# Side-chain replacements in a minibinder against a macro domain-containing protein

Target, a macro domain-containing protein or one domain of it: MIKVVHGDMVKHLQSKDHLDAYAHQCNCFCRMGRGIAPLLARAVPWLRAADSFDEGDKSKLGTVSKAKHPNGAVVFNVYGQYHWDKFKVAPGRNTDYDALEKGLWRVLADMLKDDMKTLGLPLIGCGLAGGDWDNVVLPMIHRLFNNSGIDVTIFKL

Starting minibinder, 74 residues: MDVKVEITNADKDFVAPKFYINGKQWMINLSPKNKLKKSVTPEFLRELEEALLKNFGDEEKTKEALKEIIKQLL

Predicted structure:
């Protein structure tokens, strides 16, 4: 099931009602300076360390790293864009939709392997990264997670 | 204190170092095969040390864990 809530995903992650996992989009340059990323990194002590391999390597596109919050919640770094600002794949867009989809596939596979059932997402790949939520990213999430056994909660501020 | 790094194949092109403290997994990185030693940079070590310090709250345990992780990665 996929549902939308209005709420702060980072606050939810730190609560007793936290989901099994959360994911956000990262660039391949080990920089968590914009959007939700620095807030997540402050909340999850291991998140930056998990993100700190292979700075600038395009082979990171479509892959993930992950870290665990002390409360047991897992956070995935999804490498759905190359750079935070430069090297856009289209006017106004850093999000590489193929990379984002491949990365979310890896999230799904890892969650199924570890018997995780609940996933929290922001409007991943959108906002500053320029992804089209309504026409591309939300349909992508439906393709991946519908009938997967994983309940997806999308957090809108 | 038990510190372990388990280096596993993520797929044909990548390895996934998994980091454990006292049997509990805290993070998984991803690295192309044959680049893992190059991924152990001053920046990675700084981030790892900060995470370890938050985990232990103790500089001596942090130093011990850091040395052991470096040994198992290299």
């Amino acid at each position: 099931m996929i549902k939308v809530v209005h709420g702060d995903m980072v606050k939810h992650l730190q609560s007793k009602d936290h989901l099994d996992a959360y994911a956000h989009q990262c660039n391949c340059f080990c920089r968590m300076g914009r959007g939700i990323a620095p807030l997540l990194a402050r909340a999850v002590p291991w998140l930056r360390a998990a993100d700190s391999f292979d700075e600038g390597d395009k082979s990171k596109l479509g892959t993930v790293s992950k870290a665990k919050h002390p409360n047991g919640a897992v956070v995935f770094n999804v490498y759905g864009q190359y750079h935070w600002d430069k090297f856009k794949v289209a006017p106004g867009r850093n999000t590489d939709y193929d990379a984002l989809e491949k990365g979310l596939w890896r999230v799904l596979a890892d969650m199924l392997k570890d018997d995780m059932k609940t996933l929290g997402l922001p409007l991943i790949g959108c906002g500053l990264a320029g992804g089209d939520w309504d026409n591309v990213v939300l349909p992508m999430i439906h393709r991946l997670f519908n009938n997967s056994g994983i309940d997806v909660t999308i957090f809108k501020l | 204190m038990d510190v372990k790094v388990e280096i596993t194949n993520a797929d044909k092109d990548f390895v996934a170092p998994k980091f454990y403290i006292n049997g509990k997994q805290w993070m998984i990185n991803l690295s192309p095969k044959n680049k893992l030693k190059k991924s152990v940079t001053p920046e990675f070590l700084r981030e790892l040390e900060e995470a370890l310090l938050k985990n232990f709250g103790d500089e001596e345990k942090t130093k011990e864990a850091l040395k052991e992780i470096i040994k198992q990665l290299l």

The site on the target includes W46, A49 and A50 in a helix, F53, D54 and D57 in the following loop, and a strand running from T63 to H69. The binder meets it mainly with its second and third strands, a long loop and its first helix.

Structures and effects alike are computed, not measured, with each effect reflecting how a structure prediction model rates the interface. Each variant is made from and compared with the incumbent, the best design so far.

## 1. S31I

S31I is predicted to weaken binding greatly. In the starting design, this loop serine lies against target F53 and hydrogen-bonds to target D54. Isoleucine removes the hydroxyl and adds branched bulk, either of which could explain why the variant cannot be placed reliably on the target.

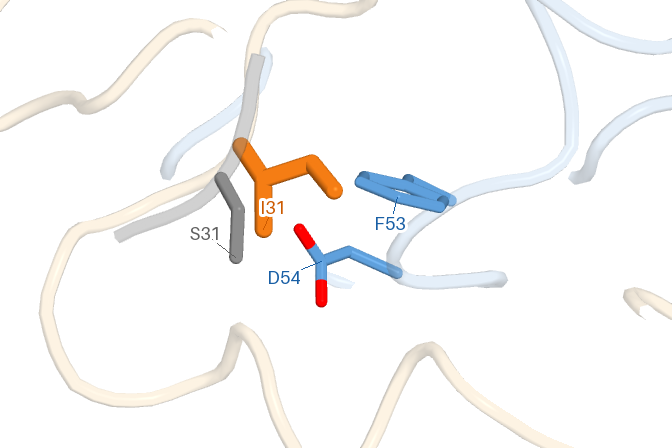
S31I overlaid on the incumbent's pose, with the old side chain gray, the new one orange, and target F53 and D54 blue. Each close-up shows one of several predicted models, with close polar atoms joined by dashes; the description keeps to bonds found in a majority of the models.

## 2. I28P

Predicted binding weakens sharply with I28P. Binder I28, in the third strand, rests against target K66 and shares a backbone hydrogen bond with it. Proline lacks an amide hydrogen and restricts the backbone, so it probably disrupts this strand pairing. No dependable complex emerges.

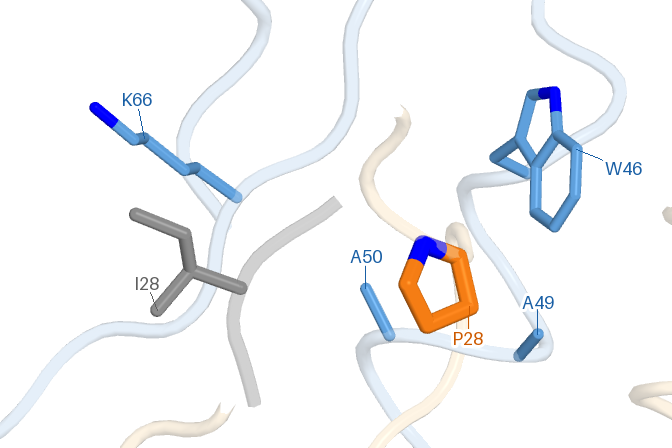
I28P overlaid on the incumbent's pose beside target W46, A49, A50 and K66.

## 3. F14Y/F44Y

F14Y/F44Y greatly weakens modelled binding. Binder F14, in the second strand, touches target S59 and T63, while F44, in the first helix, meets target S52 and F53. Each ring gains a hydroxyl that may be hard to accommodate, but the variant's placement is uncertain and neither replacement is tested alone.

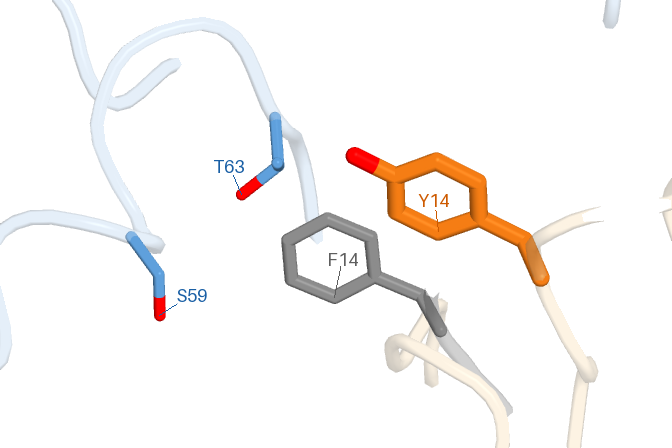
F14Y with target S59 and T63.

## 4. M27L/A51G

With M27L/A51G, binding is expected to be much weaker. From the third strand, binder M27 nestles among target W46, A49, A50 and A67, and A51 in the binder's helix also touches W46. Leucine branches where methionine is slender, and glycine removes a methyl group and can loosen a helix. Either could account for the lack of a convincing bound arrangement.

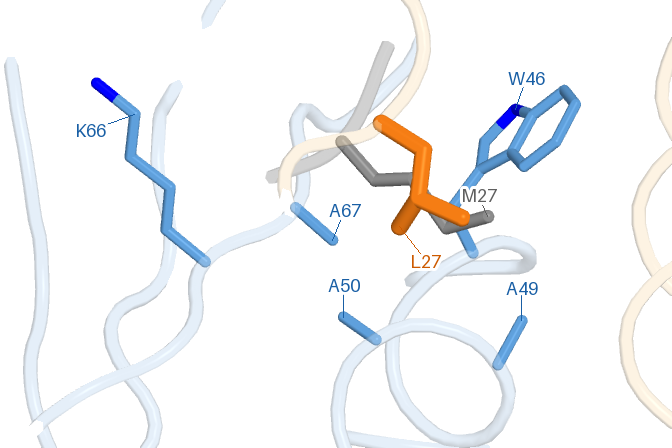
M27L superimposed on the incumbent's pose among target W46, A49, A50, K66 and A67.

## 5. K35E

The charge reversal K35E weakens predicted binding by a wide margin. Binder K35 reaches from the loop to form a salt bridge with target D57. Glutamate would instead bring a negative charge toward an acidic stretch of the target. Repulsion is a likely cause, though there is no trustworthy structure to confirm it.

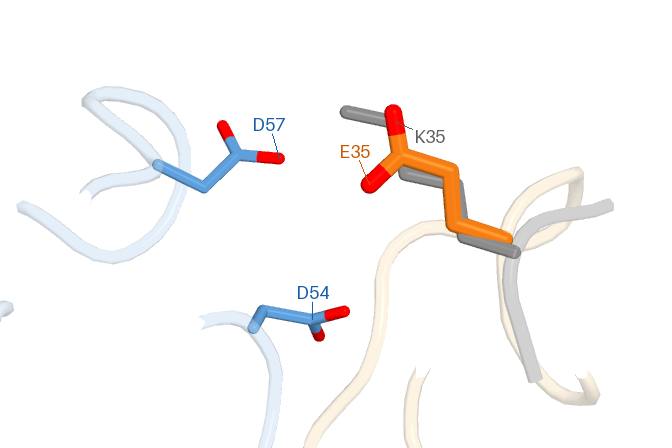
K35E overlaid on the incumbent's pose near target D54 and D57.

## 6. A51V

A51V is computed to weaken binding severely. The alanine in the binder's helix sits against target W46, and with valine the model finds no clear docking position. A larger, beta-branched side chain may crowd the tryptophan, and it is also less suited to a helix.

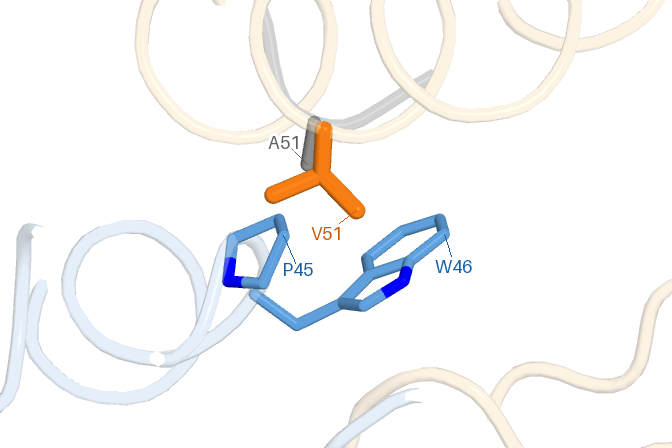
A51V superimposed on the incumbent's pose next to target P45 and W46.

## 7. S31H

Modelled binding is far weaker with S31H, so the starting design remains the incumbent. Histidine can form hydrogen bonds, yet like isoleucine it leaves the binder's position unresolved. Polarity alone appears insufficient beside target F53 and D54, where serine's small size probably matters too.

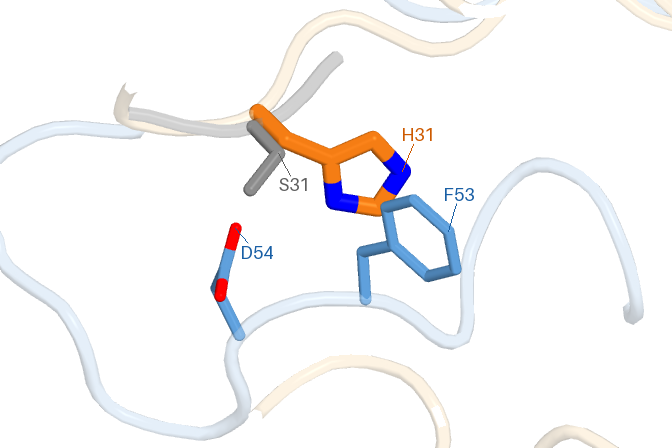
S31H overlaid on the incumbent's pose with target F53 and D54.

## 8. E43K

E43K is predicted to strengthen binding greatly, and this variant becomes the incumbent. The glutamate in the binder's first helix has no lasting contact with the target, whereas lysine reaches target C30. Binder K18 also ceases to lie near the like-charged target K113. A positive side chain may better suit the acidic surroundings of target E55, although no salt bridge to it appears here.

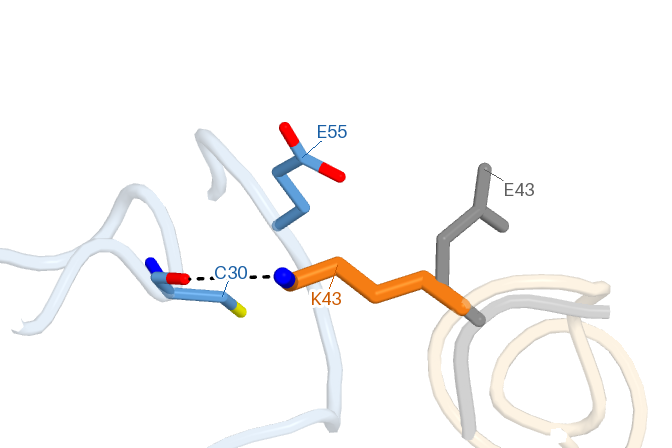
E43K with target C30 and E55.

## 9. I28E

I28E strengthens predicted binding and is carried forward with E43K. Glutamate keeps the backbone hydrogen bond and packing with target K66 and adds a salt bridge to it, the likely source of the gain. There are apparent costs: E28 lies near target D110, binder K18 is again close to target K113, and binder N29 loses its hydrogen bond to the backbone of target A49.

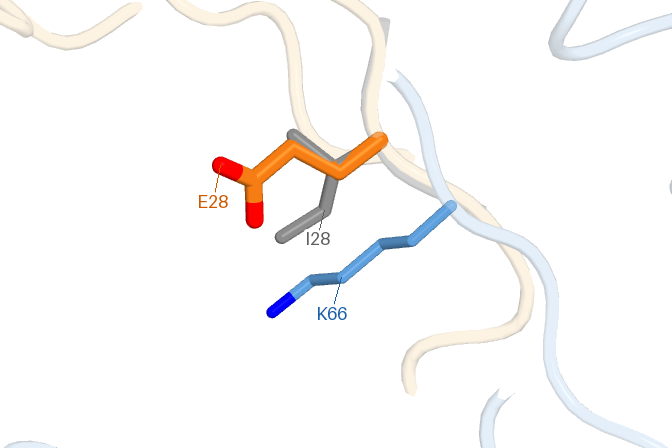
I28E beside target K66.

## 10. D11P/N55H

Computed binding strengthens with D11P/N55H, and both replacements join the incumbent. In the binder's first strand, proline gives up the salt bridge from D11 to target R106 and finds no stable partner. In the helix, histidine lies against target W46 as asparagine does. Binder F14 also loses contact with target T63. These contacts do not explain the gain, and neither replacement can be credited alone.

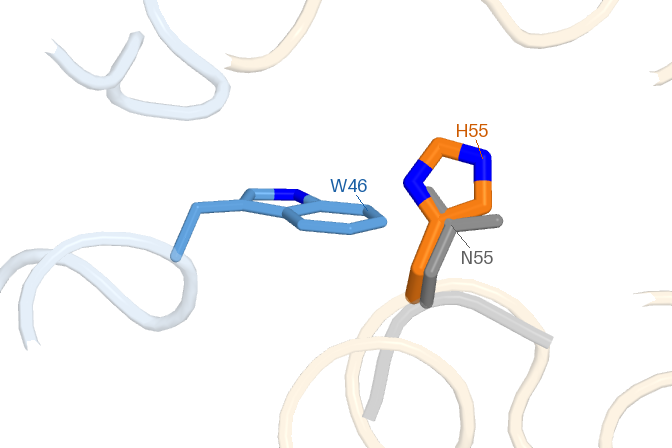
N55H beside target W46.

## 11. I21F/M27V

I21F/M27V is expected to weaken binding drastically. Binder I21, in the second strand, and M27 both touch target W46, with M27 also reaching target A49, A50 and A67. Phenylalanine may crowd the tryptophan, or valine may be too short to fill methionine's space. The paired change gives no reliable complex and cannot separate these possibilities.

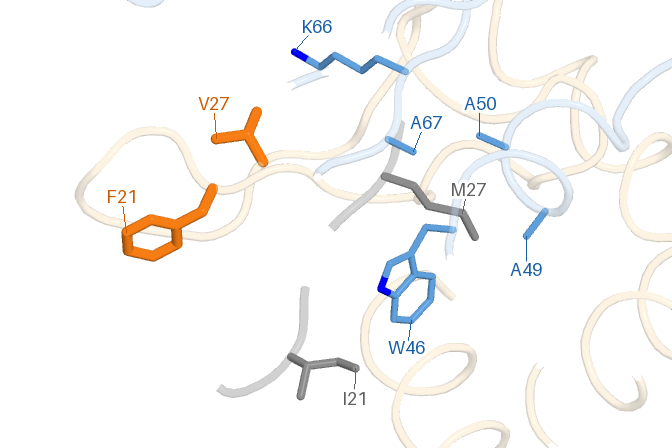
I21F/M27V overlaid on the incumbent's pose among target W46, A49, A50, K66 and A67.

## 12. L36V

L36V leaves predicted binding about the same and is not kept. Leucine in the binder's loop rests on target F53, which the shorter valine only grazes. Binder P17 also leaves F53, and binder Q25 loses a backbone hydrogen bond to target K68. In possible compensation, binder F14 regains target T63 and binder S39 hydrogen-bonds to the backbone of target D54.

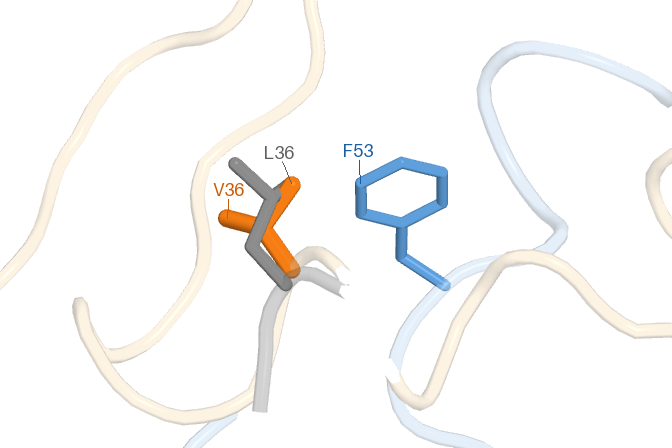
L36V with target F53.

## 13. K54S

Modelled binding hardly changes with K54S, and the incumbent stands. Lysine and serine at this position in the binder's helix both touch target P45, suggesting that the contact needs neither a long side chain nor a positive charge.

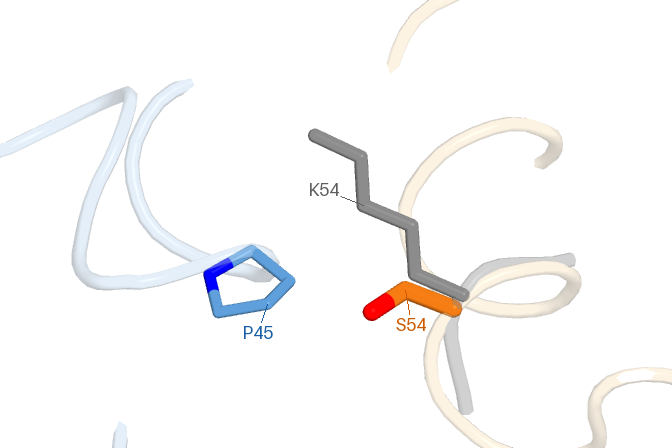
K54S next to target P45.

## 14. S31E

S31E is predicted to weaken binding. Glutamate lies against target F53 and D54, but trades serine's hydrogen bond for a negative charge beside the aspartate. Binder F19 and P32 gain contacts with target F53 and S59, respectively. Meanwhile, binder L36 leaves F53, and binder Q25 and N29 lose their hydrogen bonds to target K68 and A50. All three replacements of S31 point to a need for a small hydrogen-bond donor.

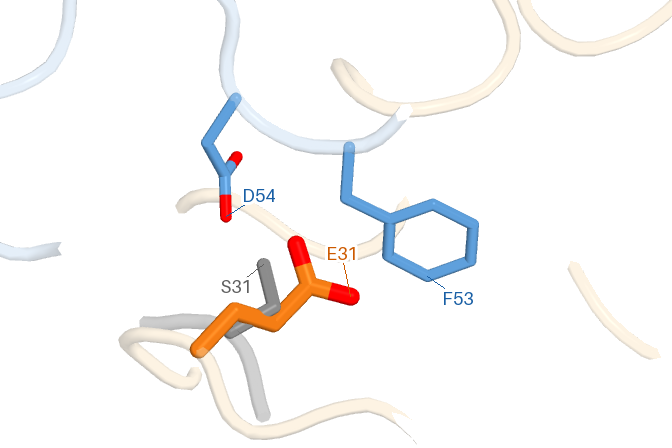
S31E with target F53 and D54.

## 15. N29D

N29D greatly weakens computed binding. In the incumbent, this loop asparagine hydrogen-bonds to the backbone of target A50 and touches target F53. Aspartate is similar in size but charged and unable to donate a hydrogen bond, which plausibly explains why the binder no longer docks convincingly.

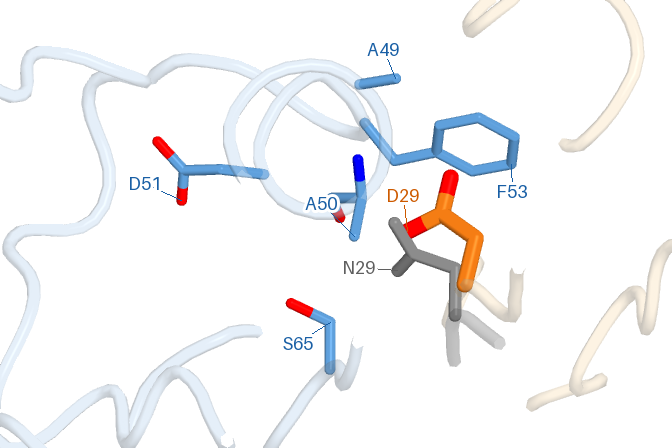
N29D superimposed on the incumbent's pose near target A49, A50, D51, F53 and S65.

## 16. E47G

With E47G, expected binding is essentially unchanged, so glutamate stays. E47 in the binder's helix lies along target R48 and A49, while glycine only brushes A49. Binder K43 exchanges its contact with target C30 for a salt bridge to target E55, and binder A51 picks up target P45. These shifts may offset the lost packing.

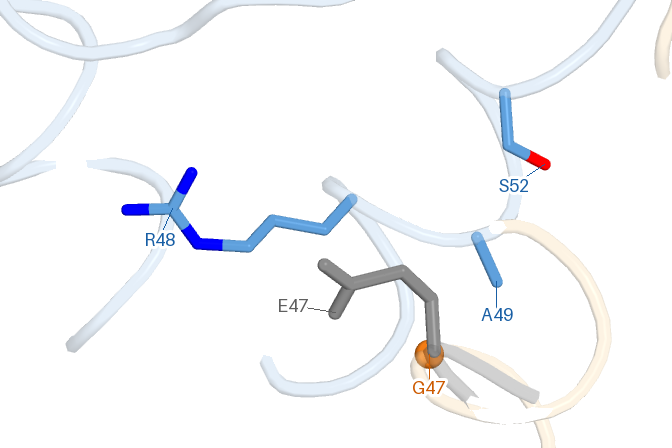
E47G with target R48, A49 and S52.

## 17. N29R

Predicted binding is much weaker with N29R. Arginine still touches target F53 but loses the hydrogen bond to the backbone of target A50. Binder P17 and L36 both leave F53, and binder Q25 loses its bond to target K68, though binder E47 gains target S52. Together with N29D, this suggests that the position needs a short, neutral donor.

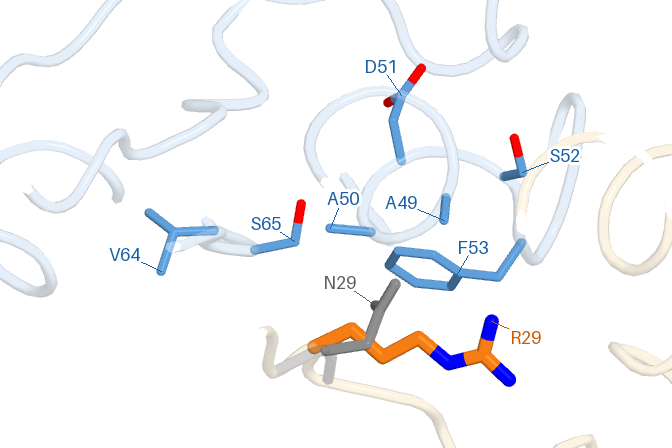
N29R among target A49, A50, D51, S52, F53, V64 and S65.

## 18. M27F

M27F makes little difference to modelled binding and is not adopted. Phenylalanine meets the same target residues as methionine: W46, A49, A50 and A67. Binder N29 gains a hydrogen bond to the backbone of target A49, binder F44 and A51 add packing, and binder Q25 loses its bond to target K68. The pocket seems to accept a larger hydrophobic group. Leucine and valine appear here only in paired variants, so their own effects remain unknown.

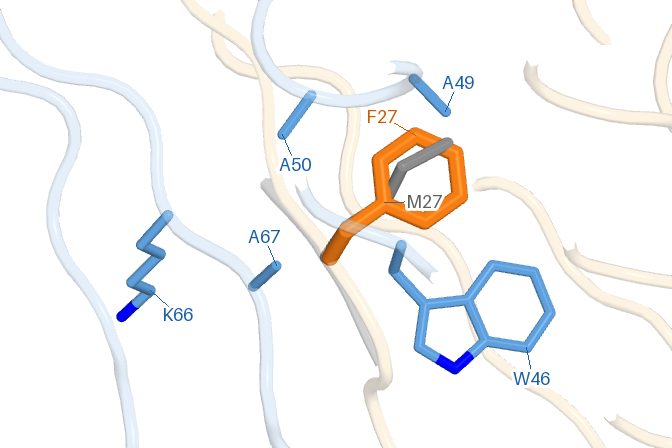
M27F among target W46, A49, A50, K66 and A67.

## 19. I21V

I21V leaves computed binding roughly level, and the incumbent is retained. Valine preserves the contact from the binder's second strand to target W46, while binder S39 adds a hydrogen bond to the backbone of target D54. Isoleucine's extra carbon appears dispensable.

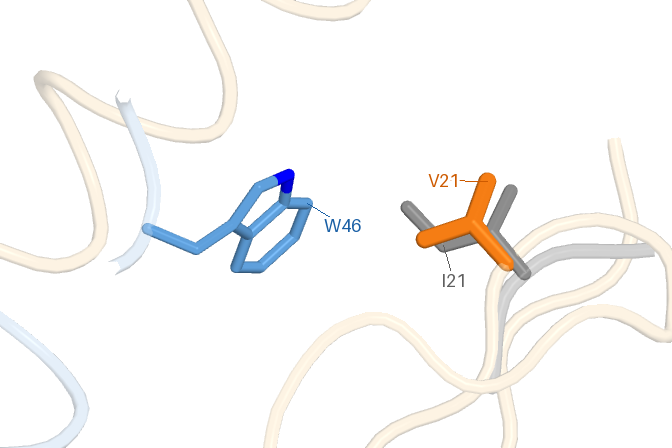
I21V beside target W46.

## The final design

The best design overall carries D11P/I28E/E43K/N55H. It is predicted to bind far more strongly than the start, and its interface is modelled with confidence.

Final sequence: MDVKVEITNAPKDFVAPKFYINGKQWMENLSPKNKLKKSVTPKFLRELEEALLKHFGDEEKTKEALKEIIKQLL

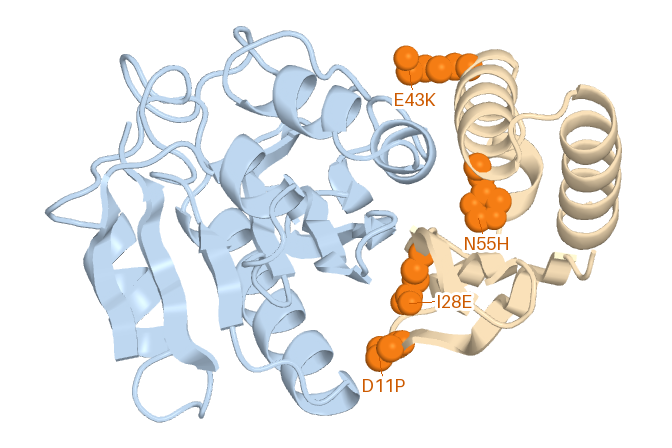
The whole final complex, with the target pale blue, the binder pale orange and the side chains that differ from the start shown as orange spheres.

## What this target wants from a binder

The predictions favor a binder that pairs a strand with target K66 and K68 and surrounds target W46 and F53. Binder W26 and E28 supply the backbone pairing, and glutamate at 28 also complements the charge of K66. In the binder's helix, lysine is strongly preferred to glutamate at 43, near target C30 and E55. Binder P11 and H55 are supported only as a pair.

Around target W46, the preferred binder residues are hydrophobic: methionine or phenylalanine at 27, isoleucine or valine at 21, and a small alanine at 51. Around target F53, binder F44 provides packing while the loop calls for compact polar groups, with N29 bonding to the backbone of target A50 and S31 to target D54. Binder K35 supplies a positive partner for target D57. Binder positions 36, 47 and 54 each tolerate a smaller side chain.

The predictions argue against proline at binder position 28, larger residues at 31, aspartate or arginine at 29, glutamate at 35 and valine at 51. They also disfavor F14Y/F44Y, M27L/A51G and I21F/M27V, without showing which member of each pair is responsible.